The target surface covered by this binder is made mostly of loops, with a few helical residues alongside. It presents several leucines, a methionine and a proline, together with polar and acidic side chains. It belongs to a DUF1819 domain-containing protein from Coriobacteriaceae, and the binder is a helical minibinder of 67 residues. Every structure and binding effect described here is a computational prediction, not a measurement.

The target sequence: MDVGGGVAKNGGPSQTASHNPLADAPASGKSKTRFRNGRSAGADWAYRGTLTREQWLLTEIRIVARLRLDGTSDAEVLEKNLCHNYFQYPTEREIRSLTRACLLRLDNLSDDPTLQLELTRLIAHGTGNQAAQANLYAIMRTYRLVWEFMIGVIGQKYQTLDMRLAKHEIAEYLQGLRSQSDVVATWSDATLNKIRQVLAKCLTEAGYLASPRSDELRPVLLDLDLERLMHANGDATALPAFNCLE

The starting binder sequence: MPDYQNQIDAVWEPAQNPSQKEQGISAGEKLVKHYENNSGGLTPEQKKEQDKAIAELKEAIEKIKKM

Predicted structure:
């Protein structure tokens, strides 16, 4: 099912011996099927529960971003990481899974290759604050539940000067998603609780909370380069999530 | 109840670092614009508090510019 023109359907994945020009054309570019946030707030963006395992990953995505900027292909990034274990994880399965999550997050930074490159540079080479904010932005563009939480809960709090985020509010947000989505309705309580923990950790790492247990929402200061790139990317509606209220 | 002081501190405190001075000025000017554009529906008491916050933000911005 094509959910937005990101797929050039040419029959099954297995090609016959024929040299169908249409079957070959999609592989020539860097075109990839992506879930699109920001373009449609609608039903075609699926909720992903993999945040429970994929988590914050700033150290990891900075490594992958640097490799990509050096011209390393995605296949080579994975091969190098399996060989050298840059992530320092105990199994190849984890290394593969998290490398792919990082590559996906970088891909989701923008549909525009120039903007994607600039955002990737912020992650790879930015200051700690620049990289953390750009990483949060990548996560927001990858996981619908995070996009909606940051805009609908955090951004709303900044807009109304409500500088508290009680622990039950993240849990209530996630419970609300169950009533909105048949997919989320199937997630166990343990899954939702893990997602709550990951959201609190991400907020802490990005400077919104002093610790995952704090209920004081700190006003963050959005990096000016990231602000400009978010505007260029068409994501002005996400700016309040970074305490940018114009 | 709106908590303007946290936002005023968010402009002032980071700007004490010279590398974040421009960022603090930009954030402060945006907050002033936001509050000026969103004063509808406030009670007279709420408007007084908002006007006080706007004045404090403008003062903080001017101090940062002179640093």
């Amino acid at each position: 099912m094509d959910v937005g023109g990101g797929v050039a359907k040419n029959g099954g994945p297995s090609q016959t011996a024929s040299h169908n020009p249409l079957a070959d054309a999609p592989a020539s570019g860097k075109s990839k099927t992506r879930f699109r946030n920001g373009r449609s707030a609608g039903a075609d963006w699926a909720y992903r529960g993999t945040l429970t395992r994929e988590q914050w990953l700033l150290t990891e995505i900075r490594i992958v971003a640097r490799l990509r900027l050096d011209g390393t292909s995605d296949a080579e990034v994975l091969e190098k990481n399996l060989c050298h274990n840059y992530f320092q994880y105990p199994t190849e399965r984890e290394i593969r899974s998290l490398t792919r999550a990082c590559l996906l997050r970088l891909d989701n930074l923008s549909d525009d290759p120039t903007l994607q490159l600039e955002l990737t540079r912020l992650i790879a080479h930015g200051t700690g604050n620049q990289a953390a904010q750009a990483n949060l932005y990548a996560i927001m563009r990858t996981y619908r539940l995070v996009w909606e939480f940051m805009i609908g809960v955090i951004g709303q709090k900044y807009q109304t000067l409500d500088m508290r985020l009680a622990k039950h509010e993240i849990a209530e947000y996630l419970q609300g998603l169950r009533s909105q989505s048949d997919v989320v309705a199937t997630w166990s309580d343990a899954t939702l609780n893990k997602i709550r923990q990951v959201l609190a950790k991400c907020l802490t790492e990005a400077g919104y909370l002093a610790s995952p247990r704090s209920d004081e929402l700190r006003p963050v200061l959005l990096d000016l380069d990231l602000e400009r790139l978010m505007h260029a990317n068409g994501d002005a509606t996400a700016l309040p999530a970074f305490n940018c209220l114009e | 109840m709106p908590d303007y002081q946290n936002q005023i501190d968010a402009v002032w405190e980071p700007a004490q670092n010279p590398s974040q001075k421009e960022q603090g000025i930009s954030a402060g000017e945006k907050l002033v614009k936001h509050y000026e554009n969103n004063s509808g529906g406030l009670t007279p008491e709420q408007k007084k508090e908002q006007d006080k916050a706007i004045a404090e933000l403008k003062e903080a911005i001017e101090k940062i510019k002179k640093m």

At the start, binder P2, Y4, Q7 and Y35 gather around target L161, and binder D3 forms a backbone-to-backbone hydrogen bond with it. Along the binder's first helix, A10 meets target P219 and P14 meets target L221. On its second helix, K30 forms a salt bridge with target E227. Each round makes one substitution in the binder and compares the result with the best design so far.

What does N6->A do in the first helix? Predicted affinity is about the same, so the starting design stays. The asparagine only grazes target M163, E216 and P219, whereas alanine rests against P219. Binder H34 also gains a hydrogen bond to the backbone of target Q159, but these changes bring no clear advantage.

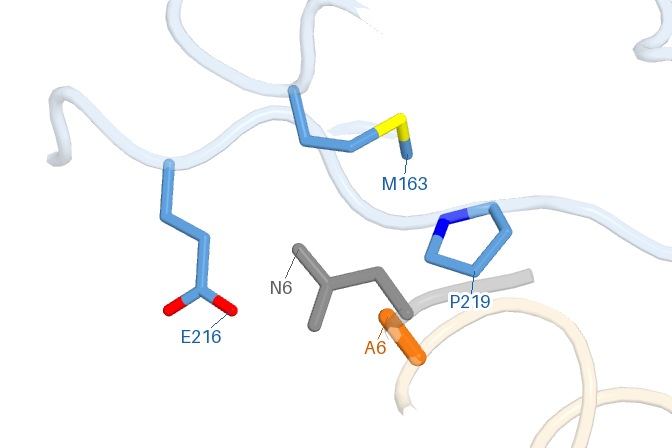
N6->A beside target M163, E216 and P219, with the old side chain gray, the new one orange and target residues blue. In every panel, a dashed line is a polar contact in that particular model; a bond that most other predictions lack is treated as absent in the text.

How does Q23->F fare in the second helix? The variant is a poorer predicted binder and is set aside. Glutamine hydrogen-bonds to the backbone of target L221 and L222 while lying against L221 and L224. Phenylalanine's ring cannot make those bonds and needs more room. Either could matter, but the variant cannot be placed reliably on the target, so its contacts are unknown.

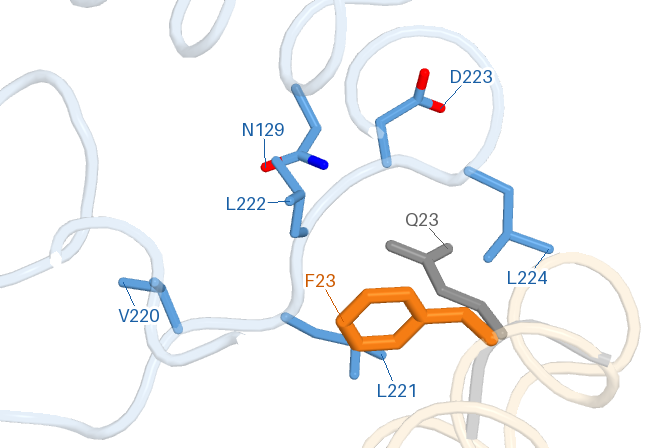
Q23->F overlaid on the earlier design's pose, with target L221, L222, L224 and their neighbors.

What happens with P18->K, in a binder loop? It underperforms in silico and is dropped. The proline has no consistent contact with the target, and the lysine variant has no dependable bound arrangement. Contacts do not explain the result, though proline's rigidity may help shape the loop.

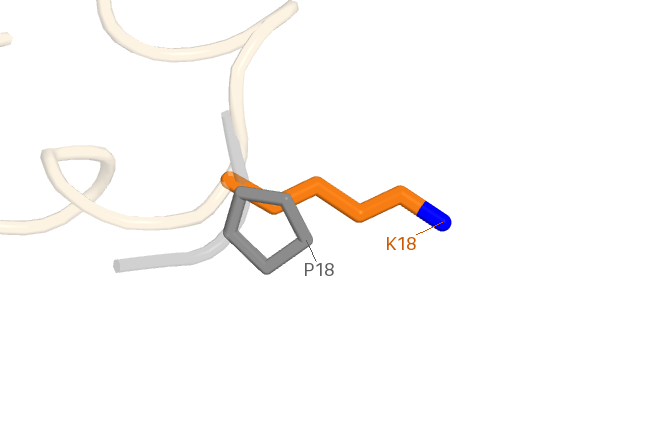
P18->K overlaid on the earlier design's pose, with no target residue near enough to draw.

What is the effect of A10->S in the first helix? It is expected to reduce affinity, so alanine stays. The alanine methyl group sits against target P219, while the serine variant's position on the target is uncertain. A hydroxyl may be unwelcome beside the nonpolar proline ring, where it could lose water without finding a hydrogen-bond partner.

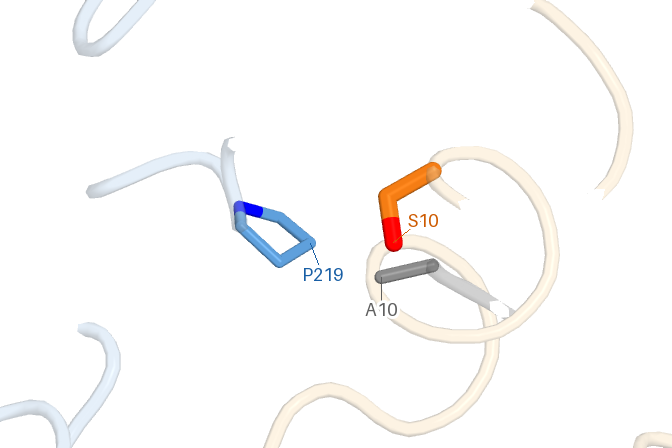
A10->S beside target P219.

How does Y35->L, in the second helix, compare? It scores far above the starting design and becomes the best design so far. Both side chains contact target L161. With leucine present, binder L31 also reaches that residue, and binder H34 lies against target Q159 and hydrogen-bonds to its backbone, although binder Q23 loses its bond to the backbone of target L221. The smaller, wholly nonpolar side chain plausibly lets the helix settle more snugly around target L161.

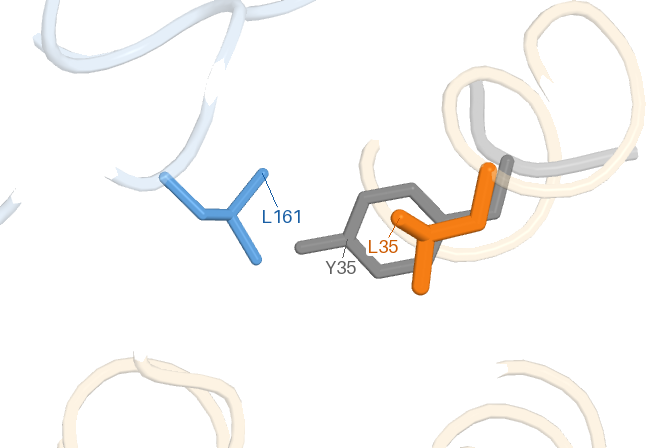
Y35->L beside target L161.

What does N6->A do with binder L35 in place? It is expected to enhance affinity and is carried forward. Here the asparagine lies against target M163 and P219, and alanine only brushes them, so added contact is not the explanation. Alanine's preference for helices or its small size may help in this setting. The same substitution was neutral earlier, which shows that its value depends on the rest of the binder.

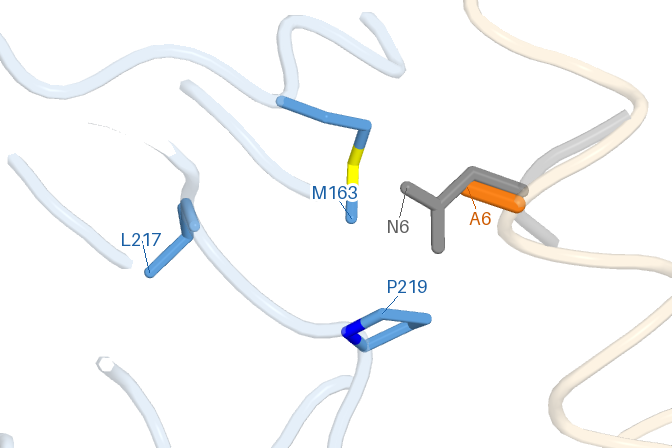
N6->A with target M163, L217 and P219.

What follows from K33->Y in the second helix? The variant scores below the best design so far, and lysine is retained. Lysine lies along target E246, which tyrosine scarcely reaches. Losing that contact, along with a positive charge near an acidic residue, is a likely cost.

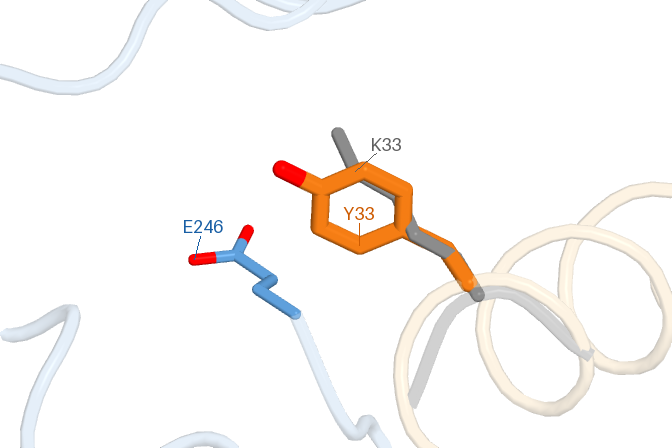
K33->Y beside target E246.

Does M1->G, at the binder's amino terminus, make a difference? It gives a better predicted binder and is kept alongside L35 and A6. Methionine and glycine each make only glancing contact with target L161, so the contacts leave this gain unexplained.

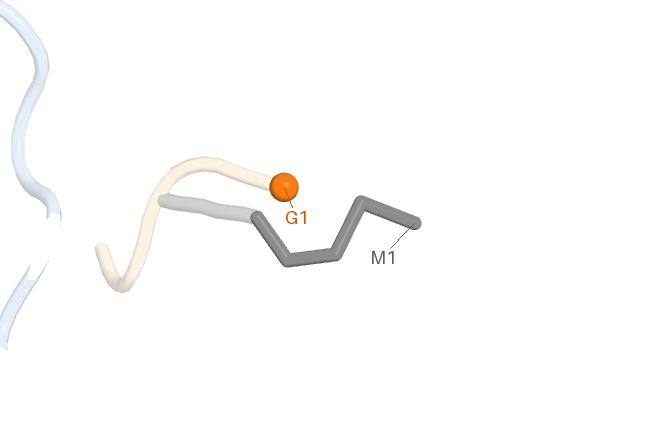
M1->G, with no target residue near enough to draw.

How does the first helix respond to A6->W? The variant underperforms in silico, and alanine remains. Where alanine just skims target M163 and P219, tryptophan spreads over Y158, L161, D162, M163, L217 and P219 and hydrogen-bonds to the L217 backbone. However, binder Q7 loses its contact with target M163. The large ring may disturb its neighbors' fit, and touching more of the target need not raise predicted affinity.

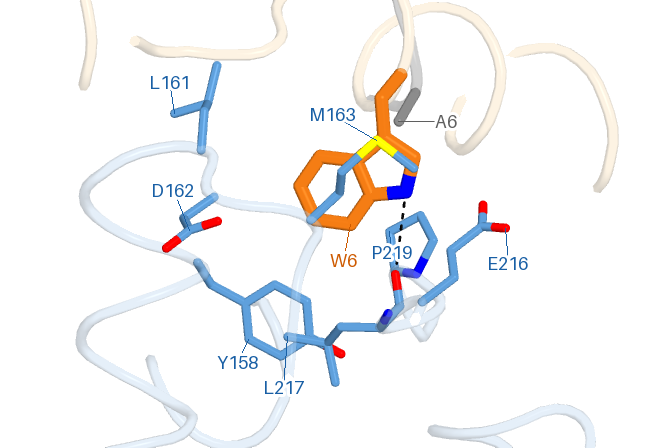
A6->W among target Y158, L161, D162, M163, E216, L217 and P219.

What about P2->Y in the binder's opening loop? It is expected to reduce affinity sharply and is not kept. Proline lightly touches target T160 and L161, and tyrosine engages both more fully, but binder Q7 again parts from target M163. Proline may hold the backbone in a shape that suits this end of the interface.

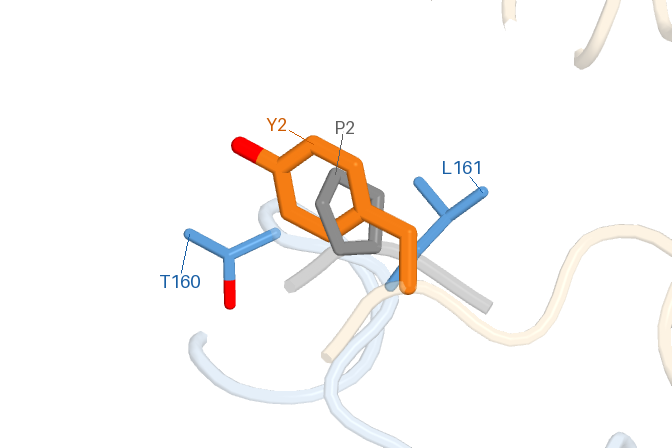
P2->Y with target T160 and L161.

What comes of A10->L in the first helix? It outperforms the best design so far in silico and takes its place. Alanine reaches only target P219, whereas leucine covers P219, V220 and L221. Binder A6 now rests against target P219, and binder Q20 against target L221. Taken with the serine result, this suggests that the hydrophobic stretch favors a nonpolar side chain long enough to span it.

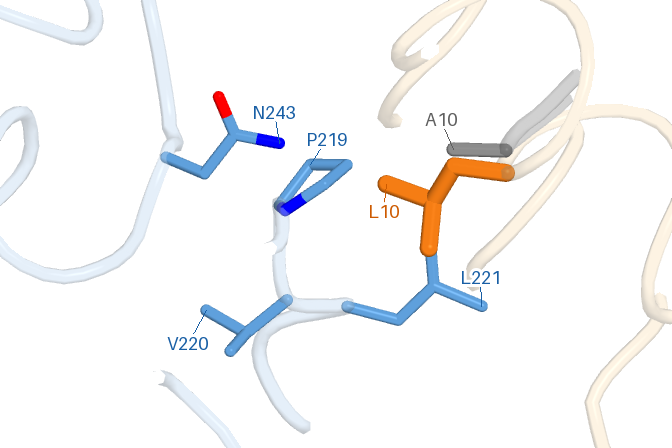
A10->L with target P219, V220, L221 and N243.

How does D3->W fare in the opening loop? It makes a far poorer predicted binder, so aspartate stays. Binder D3 contacts target M163 and shares a backbone hydrogen bond with target L161. Tryptophan touches both residues but lacks that bond. Binder Y4 and Q7 also lose contact with target L161, and Q7 with target M163. The bulky ring probably pushes the loop out of register.

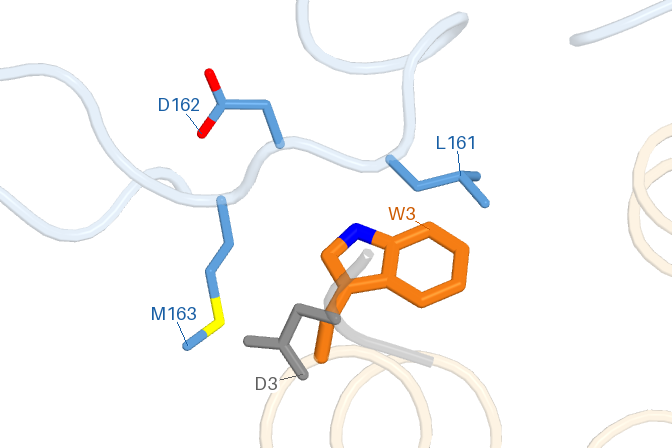
D3->W with target L161, D162 and M163.

What does the charge reversal E22->K do in the second helix? Predicted affinity falls, and glutamate is retained. Either side chain only grazes target L224, so the contacts offer no explanation.

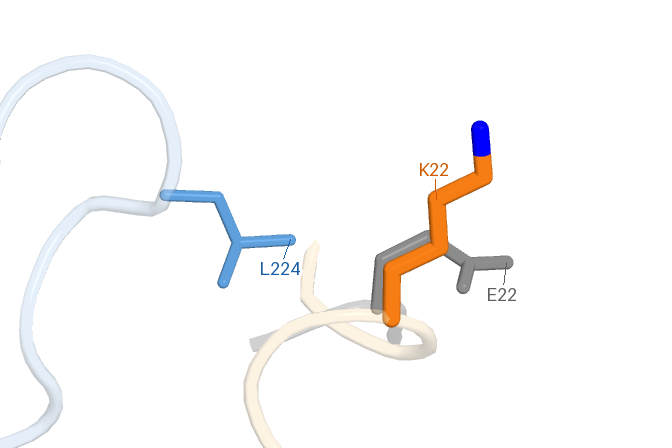
E22->K beside target L224.

How does E13->I, in the first helix, compare? It scores below the best design so far and is dropped. Glutamate brushes target L221, while isoleucine finds no lasting contact. Binder L10 also loses target L221, and binder Q7 loses target M163. The substitution may shift the helix without supplying a useful hydrophobic contact of its own.

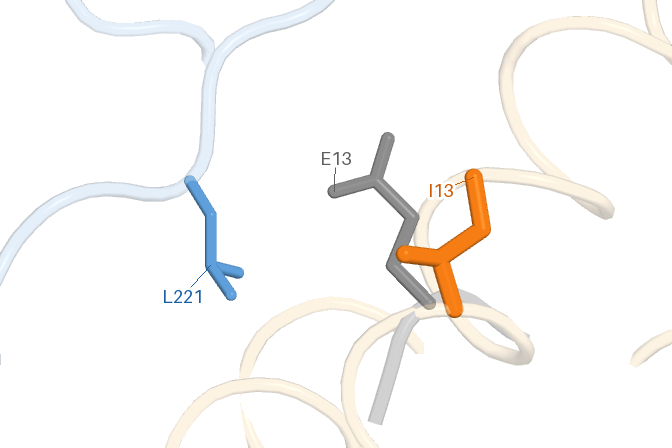
E13->I beside target L221.

What is the effect of Y4->W, early in the first helix? It underperforms by a wide margin in silico, so tyrosine stays. Both rings lie against target L161, but with tryptophan, binder Q7 loses its hydrogen bond to target N243. Binder A6 separates from target P219, and binder L10 from target V220. The larger ring may tilt the helix away from these partners.

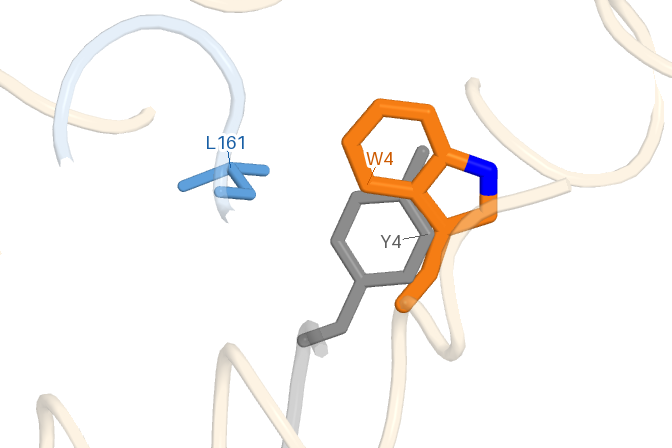
Y4->W beside target L161.

The best design overall combines M1->G, N6->A, A10->L and Y35->L. It is a far better predicted binder than the start, and its interface is modelled with confidence.

Its sequence: GPDYQAQIDLVWEPAQNPSQKEQGISAGEKLVKHLENNSGGLTPEQKKEQDKAIAELKEAIEKIKKM

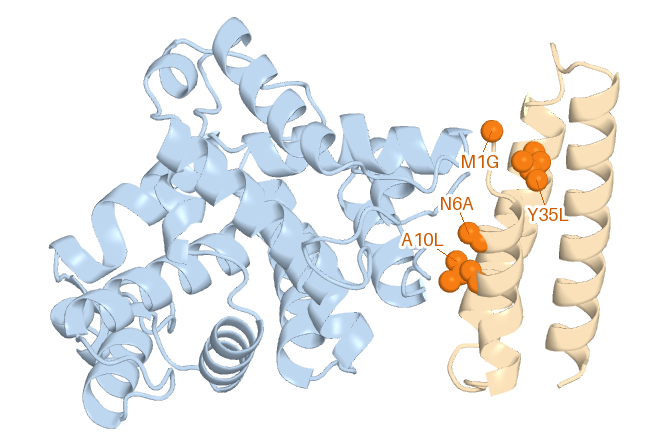
The whole final complex, with the target pale blue, the binder pale orange and side chains that differ from the start as orange spheres.

The predictions favor a binder that fits closely around target L161 and covers target P219 to L221. That means leucine at binder positions 35 and 10, a small alanine at 6, tyrosine at 4, and an opening loop with G1, P2 and D3 that keeps its backbone hydrogen bond to target L161. They also favor retaining binder Q23 beside target L221 and L224, and binder K33 near target E246. In the modelled complex, binder Q7 hydrogen-bonds to target N243, binder H34 to the backbone of target Q159, and binder K30 pairs with target E227, though no substitution tests these three.

The predictions disfavor new or larger aromatic rings at binder positions 2, 3, 4, 6, 23 and 33, as well as serine at 10, isoleucine at 13, and lysine at 18 or 22. Here, extra bulk is predicted to pay when it reaches a nonpolar patch and leaves the neighboring contacts intact.